# Reshaping a binder for a DUF695 domain-containing protein

The target is a DUF695 domain-containing protein from Pseudomonadota.

Target sequence: MIIQKQRTWLTANTEHEGFPIYFRRPDVRVAEFESLRPKYPVLLAVKHQLSQVKDNGLPEADYNDTLAPLDAALTDSFRDETDGLVALVETFAGKRTYYVYLASTFDTDNFMSGIAARFPQESLAWKRHDDPAWRLFNGYATDFGFA

Starting binder sequence: SNEEILEFLKEEERKEFEEDYPNFEVLSVSAEILEEILEPDGTHYLFVRVTVTFRLKPGKGTGKYGGKPIKNLQEMEITDIWVIIN

In silico complex, binder last:
């Protein structure tokens, strides 16, 4: 008998001033993060401005279902951890933000141009900067007790 | 039996969670068979989704996210897939 485990997602929700904040991230434990951090010193934040949102800022259910291909394009591209890792996805106040840690050699402009071309109906903005200490993720982890 | 396997996986998942995430309290652990495959050579695969729901223990965390005051995390969940090969 052989037993194997495949990690999927950790999900969480909270609220700020009555407005929900929804998070999801890979179920990656502390030792694994330590091994990954040196490989991916660059943070890419991809902000998707949701076009069909409820009063609370979360997407309408039918619209959210139509986003599965975009979500897969952003998250599945880093599933094998060759070029990076999607560390955190936040949905709040009409926006979904994908936080991706990348190898310094990754061609972000080419990647995002391809995503934008495939999903011309969706409003995407992005920025990239160095974060070798993983300050964004560590701030999240500290705030929520994962660290 | 499949029932015995599911209970074993739930207990293994709970143990691993409690070791790795000491600031959290487990609320429930559930297991669901996603797929069962019997190969012609007699190899048996069982794919099981195990779900842990949990919450932050009192006094843990900062009560904030990026400087924004938040309520305690609610409805936190980990979903993992186990593969049993016999």
């Amino acid at each position: 008998m052989i037993i194997q485990k495949q990690r999927t997602w950790l999900t969480a929700n909270t609220e700020h001033e009555g407005f929900p904040i929804y998070f999801r991230r890979p179920d990656v434990r502390v030792a694994e993060f330590e091994s990954l951090r040196p490989k991916y010193p660059v943070l890419l934040a991809v902000k998707h401005q949701l076009s069909q949102v409820k009063d609370n800022g979360l997407p309408e259910a039918d619209y959210n279902d139509t986003l599965a291909p975009l979500d897969a394009a952003l998250t599945d591209s880093f599933r094998d951890e060759t070029d990076g890792l999607v560390a955190l996805v936040e949905t709040f106040a009409g926006k979904r933000t994908y936080y991706v840690y990348l190898a310094s050699t990754f061609d972000t402009d080419n990647f995002m141009s391809g995503i934008a071309a495939r999903f011309p109906q969706e409003s995407l903005a992005w920025k990239r900067h160095d974060d070798p200490a993983w300050r964004l993720f560590n701030g999240y982890a500290t705030d929520f007790g994962f660290a | 039996s499949n029932e015995e396997i599911l209970e074993f996986l739930k207990e293994e998942e709970r143990k691993e969670f409690e070791e790795d995430y000491p600031n959290f309290e487990v609320l429930s652990v559930s297991a669901e068979i996603l797929e069962e495959i019997l190969e012609p050579d007699g190899t048996h695969y069982l794919f099981v989704r195990v779900t842990v729901t949990f919450r932050l223990k009192p006094g843990k965390g900062t009560g904030k996210y990026g400087g924004k005051p938040i309520k305690n995390l609610q409805e936190m969940e980990i979903t993992d897939i186990w593969v049993i090969i016999n």

Every structure here is a computed model, and whether a change helps or hurts binding is likewise a computational prediction that no measurement has confirmed.

## Y21H

We begin with one change, in a loop of the binder. Y21 packs on the target's L10, R29 and F146, and it also hydrogen-bonds to R25. The change swaps this large aromatic side chain for histidine.

Taken on its own, Y21H appears to disfavor binding, and the predicted loss is large. In the model, H21 hydrogen-bonds to the target's D27, but the packing on L10, R29 and F146 is gone. The likely reason is size: histidine's smaller, more polar ring covers less of this partly greasy patch. The parent sequence stays as it is.

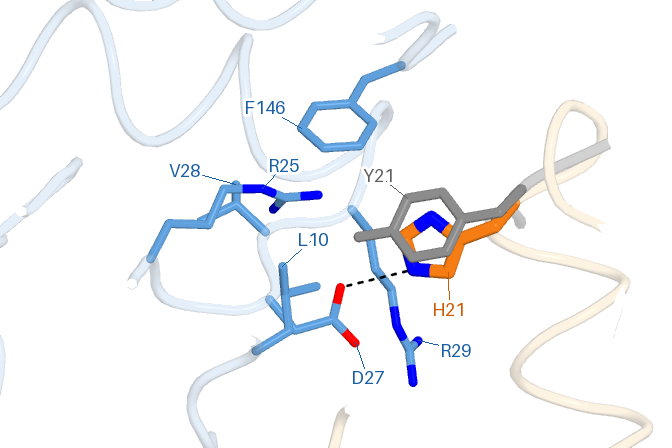
Y21H close-up, with the old side chain in gray, the new one in orange and target residues including L10, R29 and F146 in blue. Throughout, dashed lines are the polar contacts of just the one model drawn; the text follows the consensus of the predictions, so the two can differ.

## D20E+I85M

Now two changes together. D20, near the end of the binder's first helix, packs on the target's R29 and forms a salt bridge with it. I85, at the far end of the third strand, packs on I2 and pairs with it backbone to backbone.

The predicted interaction between the target and the D20E+I85M variant suffers. E20 keeps the salt bridge to R29 and adds a hydrogen bond to the backbone of V30, so nothing is obviously missing there. M85 now pairs with M1 instead of I2 and packs on I3. Perhaps the flexible methionine unsettles the end of the strand, but with two changes at once we cannot assign the loss. Neither is kept.

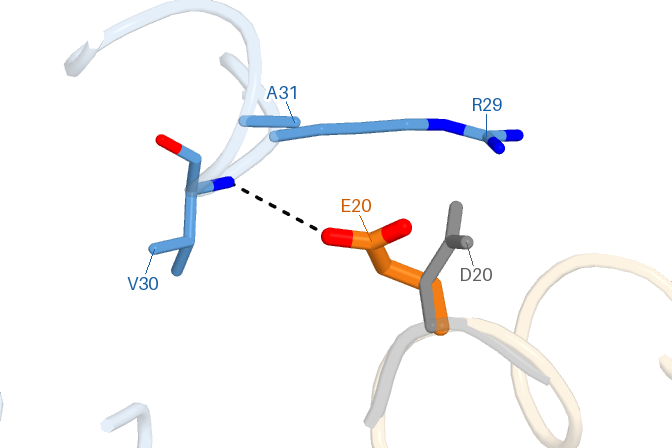
Close-up of D20E, drawn with the target's R29, V30 and A31.

## L73Y+I78R

Another pair. L73 sits in the loop before the third strand and packs on the target's T14 and F144. I78, within that strand, packs on L10 and D27. One change brings in an aromatic ring, the other a positive charge.

With L73Y+I78R, binding is predicted to come out much weaker than for the parent sequence. Y73 still packs on F144 but no longer on T14. R78 gains a salt bridge with D27, yet it also lies close to two positive target residues, K5 and R29. That repulsion is a plausible cost, though the pair doesn't tell us how much each change contributes. The parent sequence stands.

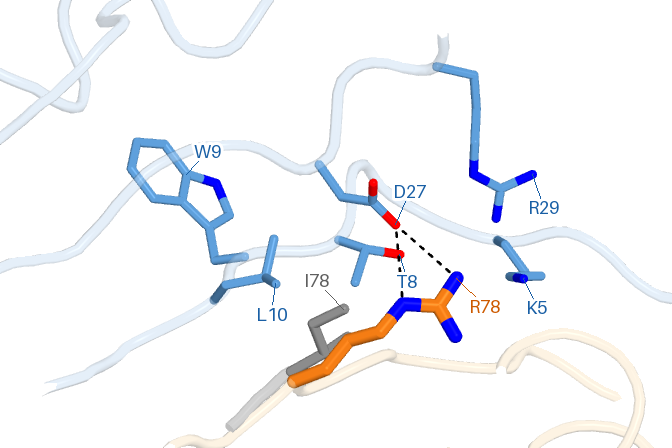
Close-up of I78R, with target residues including K5, L10, D27 and R29.

## N72T

Next door, in the same loop, N72 makes only slight contact with the target's T14. Here it becomes threonine, which is also small and polar.

Taken on its own, N72T appears to be binding-neutral in the prediction. T72 has no steady contact with the target. Since the asparagine was doing little there, there was probably little to lose. The change is not carried forward.

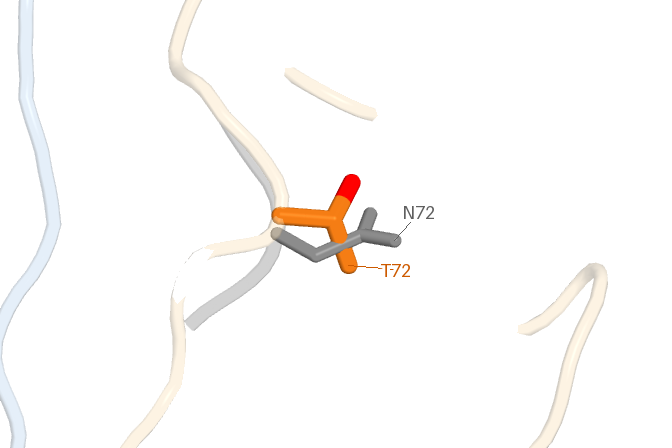
Close-up of N72T, where no target residue is near enough to be drawn.

## E13R+K71R

This step makes one reversal of charge and one conservative swap. E13, on the first helix, forms a salt bridge with the target's K5 and sits near D27, which is also negative. K71, in the loop, forms a salt bridge with E15, while its backbone bonds to T14 and E15.

The interaction between the target and the E13R+K71R variant is predicted to suffer. R13 now pairs with D27 but faces K5 with a like charge. R71 keeps everything K71 had. That makes the lost attraction to K5 the more natural suspect, but only a suspect while the changes come as a pair. Both are dropped.

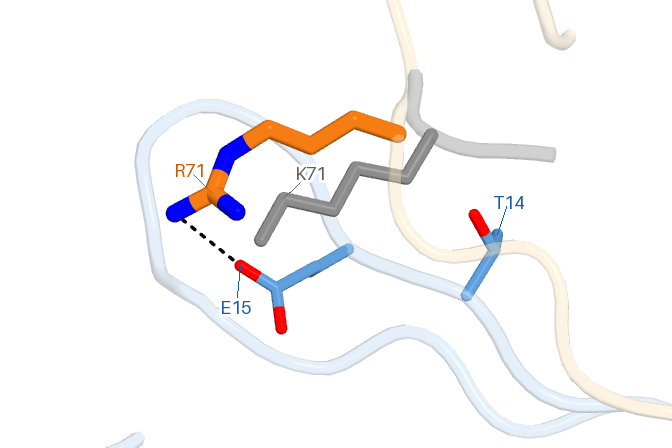
Close-up of K71R from this pair, with the target's T14 and E15.

## E16W+D80R

Two acidic residues change here, and both form salt bridges with the target's K5. E16 reaches it from the first helix and D80 from the third strand. D80 also hydrogen-bonds to the backbone of T8 and lies near D27.

With E16W+D80R, binding is predicted to come out far weaker than for the parent sequence. The model doesn't settle on a reliable position for either new side chain, so there are no new contacts to interpret. The chemistry still suggests a reason: two negative partners of K5 disappear and a positive charge arrives. Which change matters more stays open, and neither is kept.

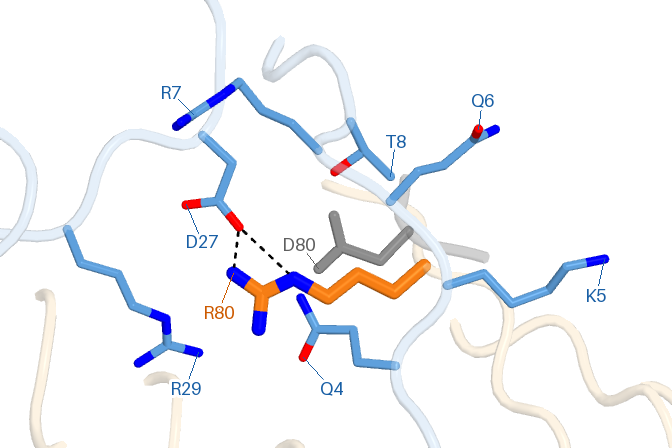
Close-up of D80R, with target residues including K5, T8, D27 and R29.

## N23S+Q74K

N23, in the loop after the first helix, hydrogen-bonds to the backbone of the target's G145. Q74, where the third strand begins, meets N13 through its backbone. This step shortens the first side chain and gives the second a positive charge.

Taken together, N23S+Q74K appears to disfavor binding in the prediction. S23 keeps the bond to G145 and packs on it as well. K74 still pairs with N13 backbone to backbone, with one fewer bond. These contacts don't clearly explain the loss, and the two changes can't be separated. The parent sequence is still the one we started with.

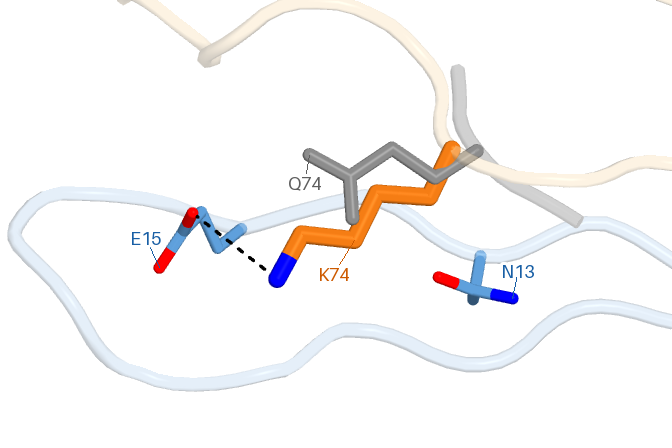
Close-up of Q74K, with the target's N13 and E15.

## K71R

Back to position 71, this time alone. K71 packs on the target's E15 and forms a salt bridge with it, and its backbone bonds to T14 and E15. Arginine keeps the positive charge on a larger head group.

The interaction between the target and the K71R variant is predicted to benefit. The backbone bonds remain, but the model no longer shows the salt bridge. Instead, the neighboring N72 packs on E15 and hydrogen-bonds to it. That may be part of the gain, though the contacts at 71 alone don't explain it. The result also casts more suspicion on E13R in the earlier pair. K71R joins the parent sequence.

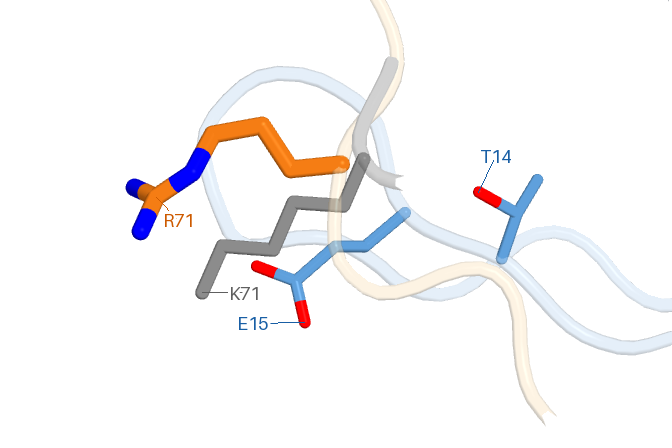
Close-up of K71R made alone, with the target's T14 and E15.

## I81M+I85L

Two greasy residues on the third strand change together. I81 pairs backbone to backbone with the target's Q6, and in the current model I85 only just touches M1. Both replacements are greasy too, but shaped differently.

With I81M+I85L, binding is predicted to come out stronger than for the parent sequence. M81 packs on I3 and K5, though its backbone pairing with Q6 is no longer seen, and L85 packs on M1. Better-filled greasy contact is a reasonable explanation, with the credit shared for now. Both changes are carried forward.

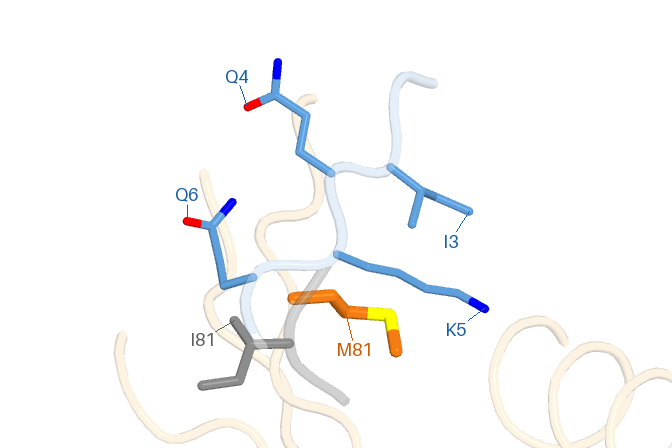
Close-up of I81M, with the target's I3, Q4, K5 and Q6.

## R71K

Here position 71 goes back to lysine in the new parent. R71 is holding the target's T14 and E15 through its backbone.

Taken on its own, R71K appears to be binding-neutral in the prediction. K71 keeps both sets of backbone bonds and packs on E15. Both residues are long and positive, which probably suits the spot next to an acidic residue. So the earlier advantage of arginine doesn't reappear in this background. R71 stays.

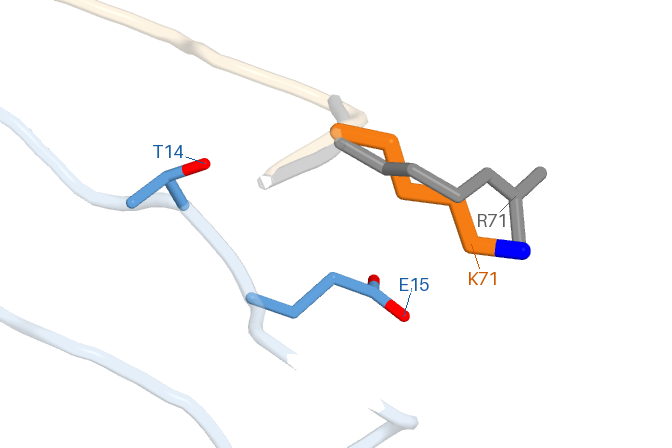
Close-up of R71K, with the target's T14 and E15.

## M81I

This change reverses half of the earlier strand pair and leaves L85 in place. M81 packs on the target's I3 and K5.

The interaction between the target and the M81I variant is predicted to suffer. I81 recovers its backbone pairing with Q6 and packs on T8, but it loses I3 and K5. The longer, unbranched methionine probably reaches a greasy contact that isoleucine can't. With L85 present, then, methionine itself matters at 81, and it stays.

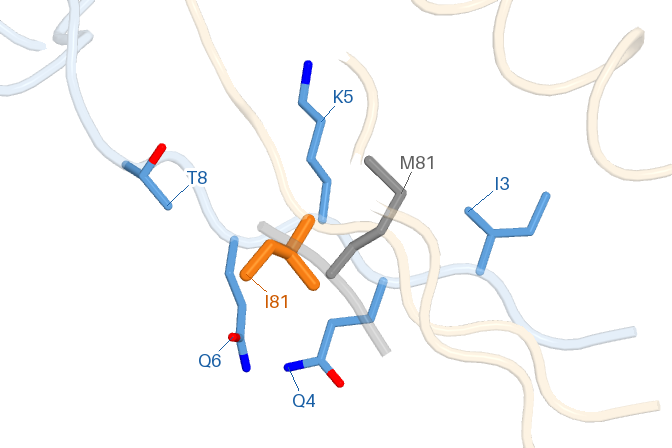
Close-up of M81I, with target residues including I3, K5, Q6 and T8.

## E77R

In the middle of the third strand, E77 packs on the target's T8 and L10. It forms a salt bridge with R29 and sits close to D27, another acid. The change reverses its charge.

With E77R, binding is predicted to come out stronger than for the parent sequence. R77 keeps T8 and L10, packs on D27 and forms a salt bridge with it, while now lying near R29. A likely reason is a better sharing of charges: D27 gains a positive partner, and R29 still has the binder's D20. E77R is carried forward.

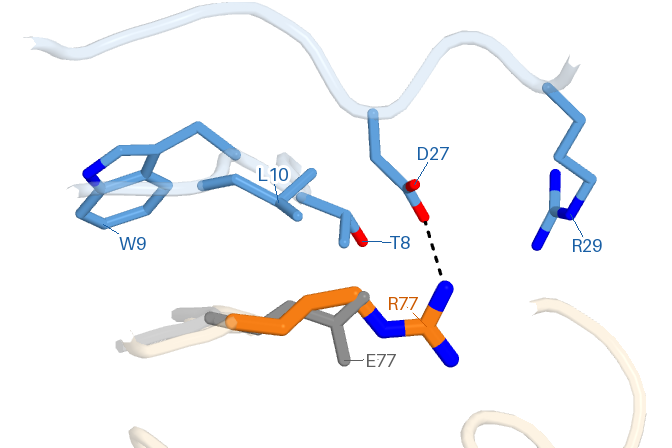
Close-up of E77R, with target residues including T8, L10, D27 and R29.

## D20E+R71K

Two familiar positions change together. D20 packs on the target's R29 and forms a salt bridge with it, with D27 close by. R71 bonds to T14 and E15 through its backbone. Both changes preserve charge.

Taken together, D20E+R71K appears to disfavor binding in the prediction. E20 still packs on R29, but the salt bridge isn't seen, and K71 keeps its backbone bonds. The packing of R77 on D27 is also missing. No single contact settles the matter, and the parent sequence is unchanged.

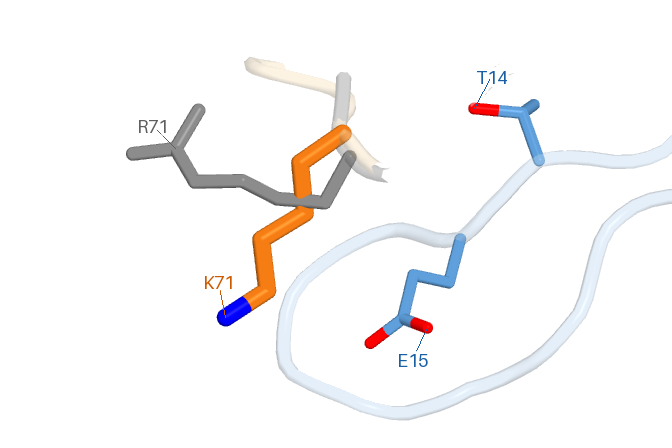
Close-up of R71K from this pair, with the target's T14 and E15.

## D20E

Now the helix change by itself. D20 has the same contacts with R29 and the same nearby D27, and glutamate is simply one carbon longer.

The interaction between the target and the D20E variant is predicted to be essentially unaffected. E20 packs on R29 without the salt bridge, but it is also no longer crowding D27, and these effects may offset each other. The loss in the previous pair therefore needs K71, or the combination, to explain it. D20 remains.

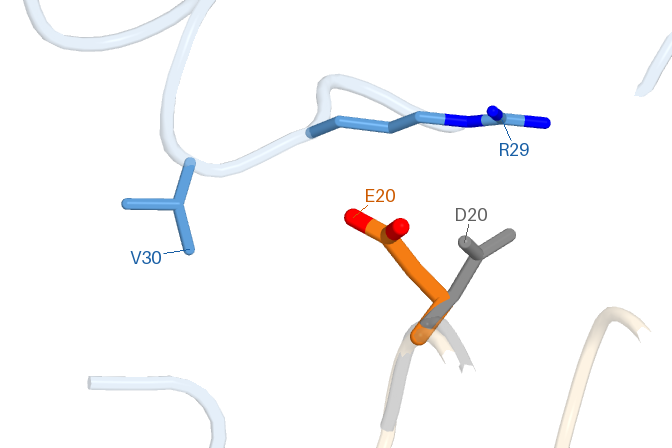
Close-up of D20E, with the target's R29 and V30.

## L85K

At the end of the third strand, L85 packs on the target's M1. This change replaces a greasy side chain with a charged one.

With L85K, binding is predicted to come out about equal to the parent sequence. K85 hardly meets M1, while R71, elsewhere, shows a salt bridge with E15. The leucine's one contact is probably too small to matter much. L85 is kept.

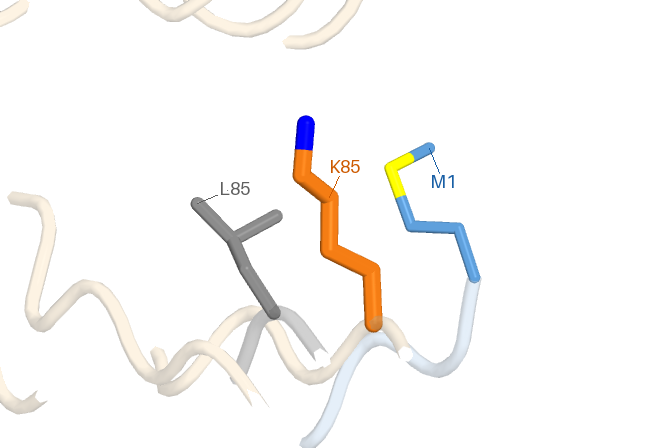
Close-up of L85K, with the target's M1.

## L56I

On the second strand, L56 packs on the target's G145. Isoleucine has the same size and the same greasy character, with a different branching.

Taken on its own, L56I appears to be binding-neutral in the prediction. I56 packs on F144 instead of G145, so one modest greasy contact probably stands in for another. L56 stays.

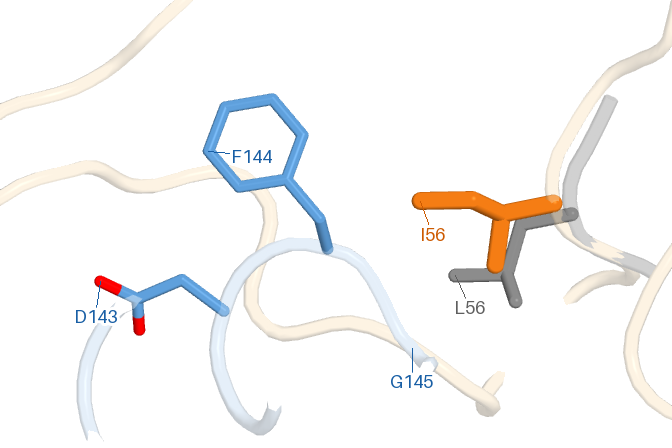
Close-up of L56I, with the target's D143, F144 and G145.

## The final design

The overall best is the parent sequence reached with E77R. It carries K71R, I81M, I85L and E77R, and it is predicted to bind far more strongly than the starting design.

Final binder sequence: SNEEILEFLKEEERKEFEEDYPNFEVLSVSAEILEEILEPDGTHYLFVRVTVTFRLKPGKGTGKYGGKPIRNLQEMRITDMWVILN

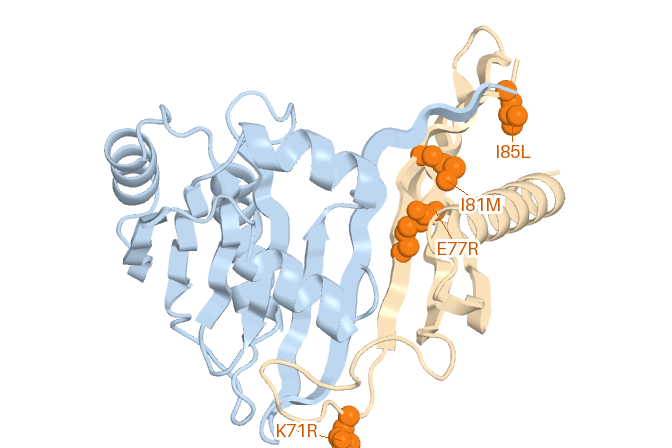
The whole final complex, with the target in pale blue, the binder in pale orange and the side chains that differ from the start as orange spheres.

## What this target wants from a binder

The modelled interface runs along the binder's third strand, which pairs backbone to backbone with the target strand from I2 to N13. Around it, the predictions favor particular side chains.

Position 21 wants a large aromatic residue against the target's F146 and its surroundings; histidine is a poor substitute. Position 81 favors methionine, which reaches I3 and K5, over isoleucine.

Charge needs care, because K5, D27 and R29 lie close together. The predictions favor keeping acids at 13, 16 and 80 to face K5, although each was changed only alongside another residue. At 20, either acid serves when changed alone. Arginine at 77 suits D27, but a positive charge near D27 isn't enough: arginine at 78 or 13 also paired with it, and both variants weakened. At 78, a greasy residue looks safer.

Position 71 suits a long positive residue beside E15. Arginine is the safer choice, since lysine matched it in one background but was weaker in another and was part of a losing pair.

Positions 56, 72 and 85 are more forgiving. Leucine and lysine look equivalent at 85, while methionine there appeared only in a weaker pair, so its effect is unresolved. The predictions favor spending effort on the aromatic contact at 21, the methionine at 81 and the charge pattern around K5, D27 and R29.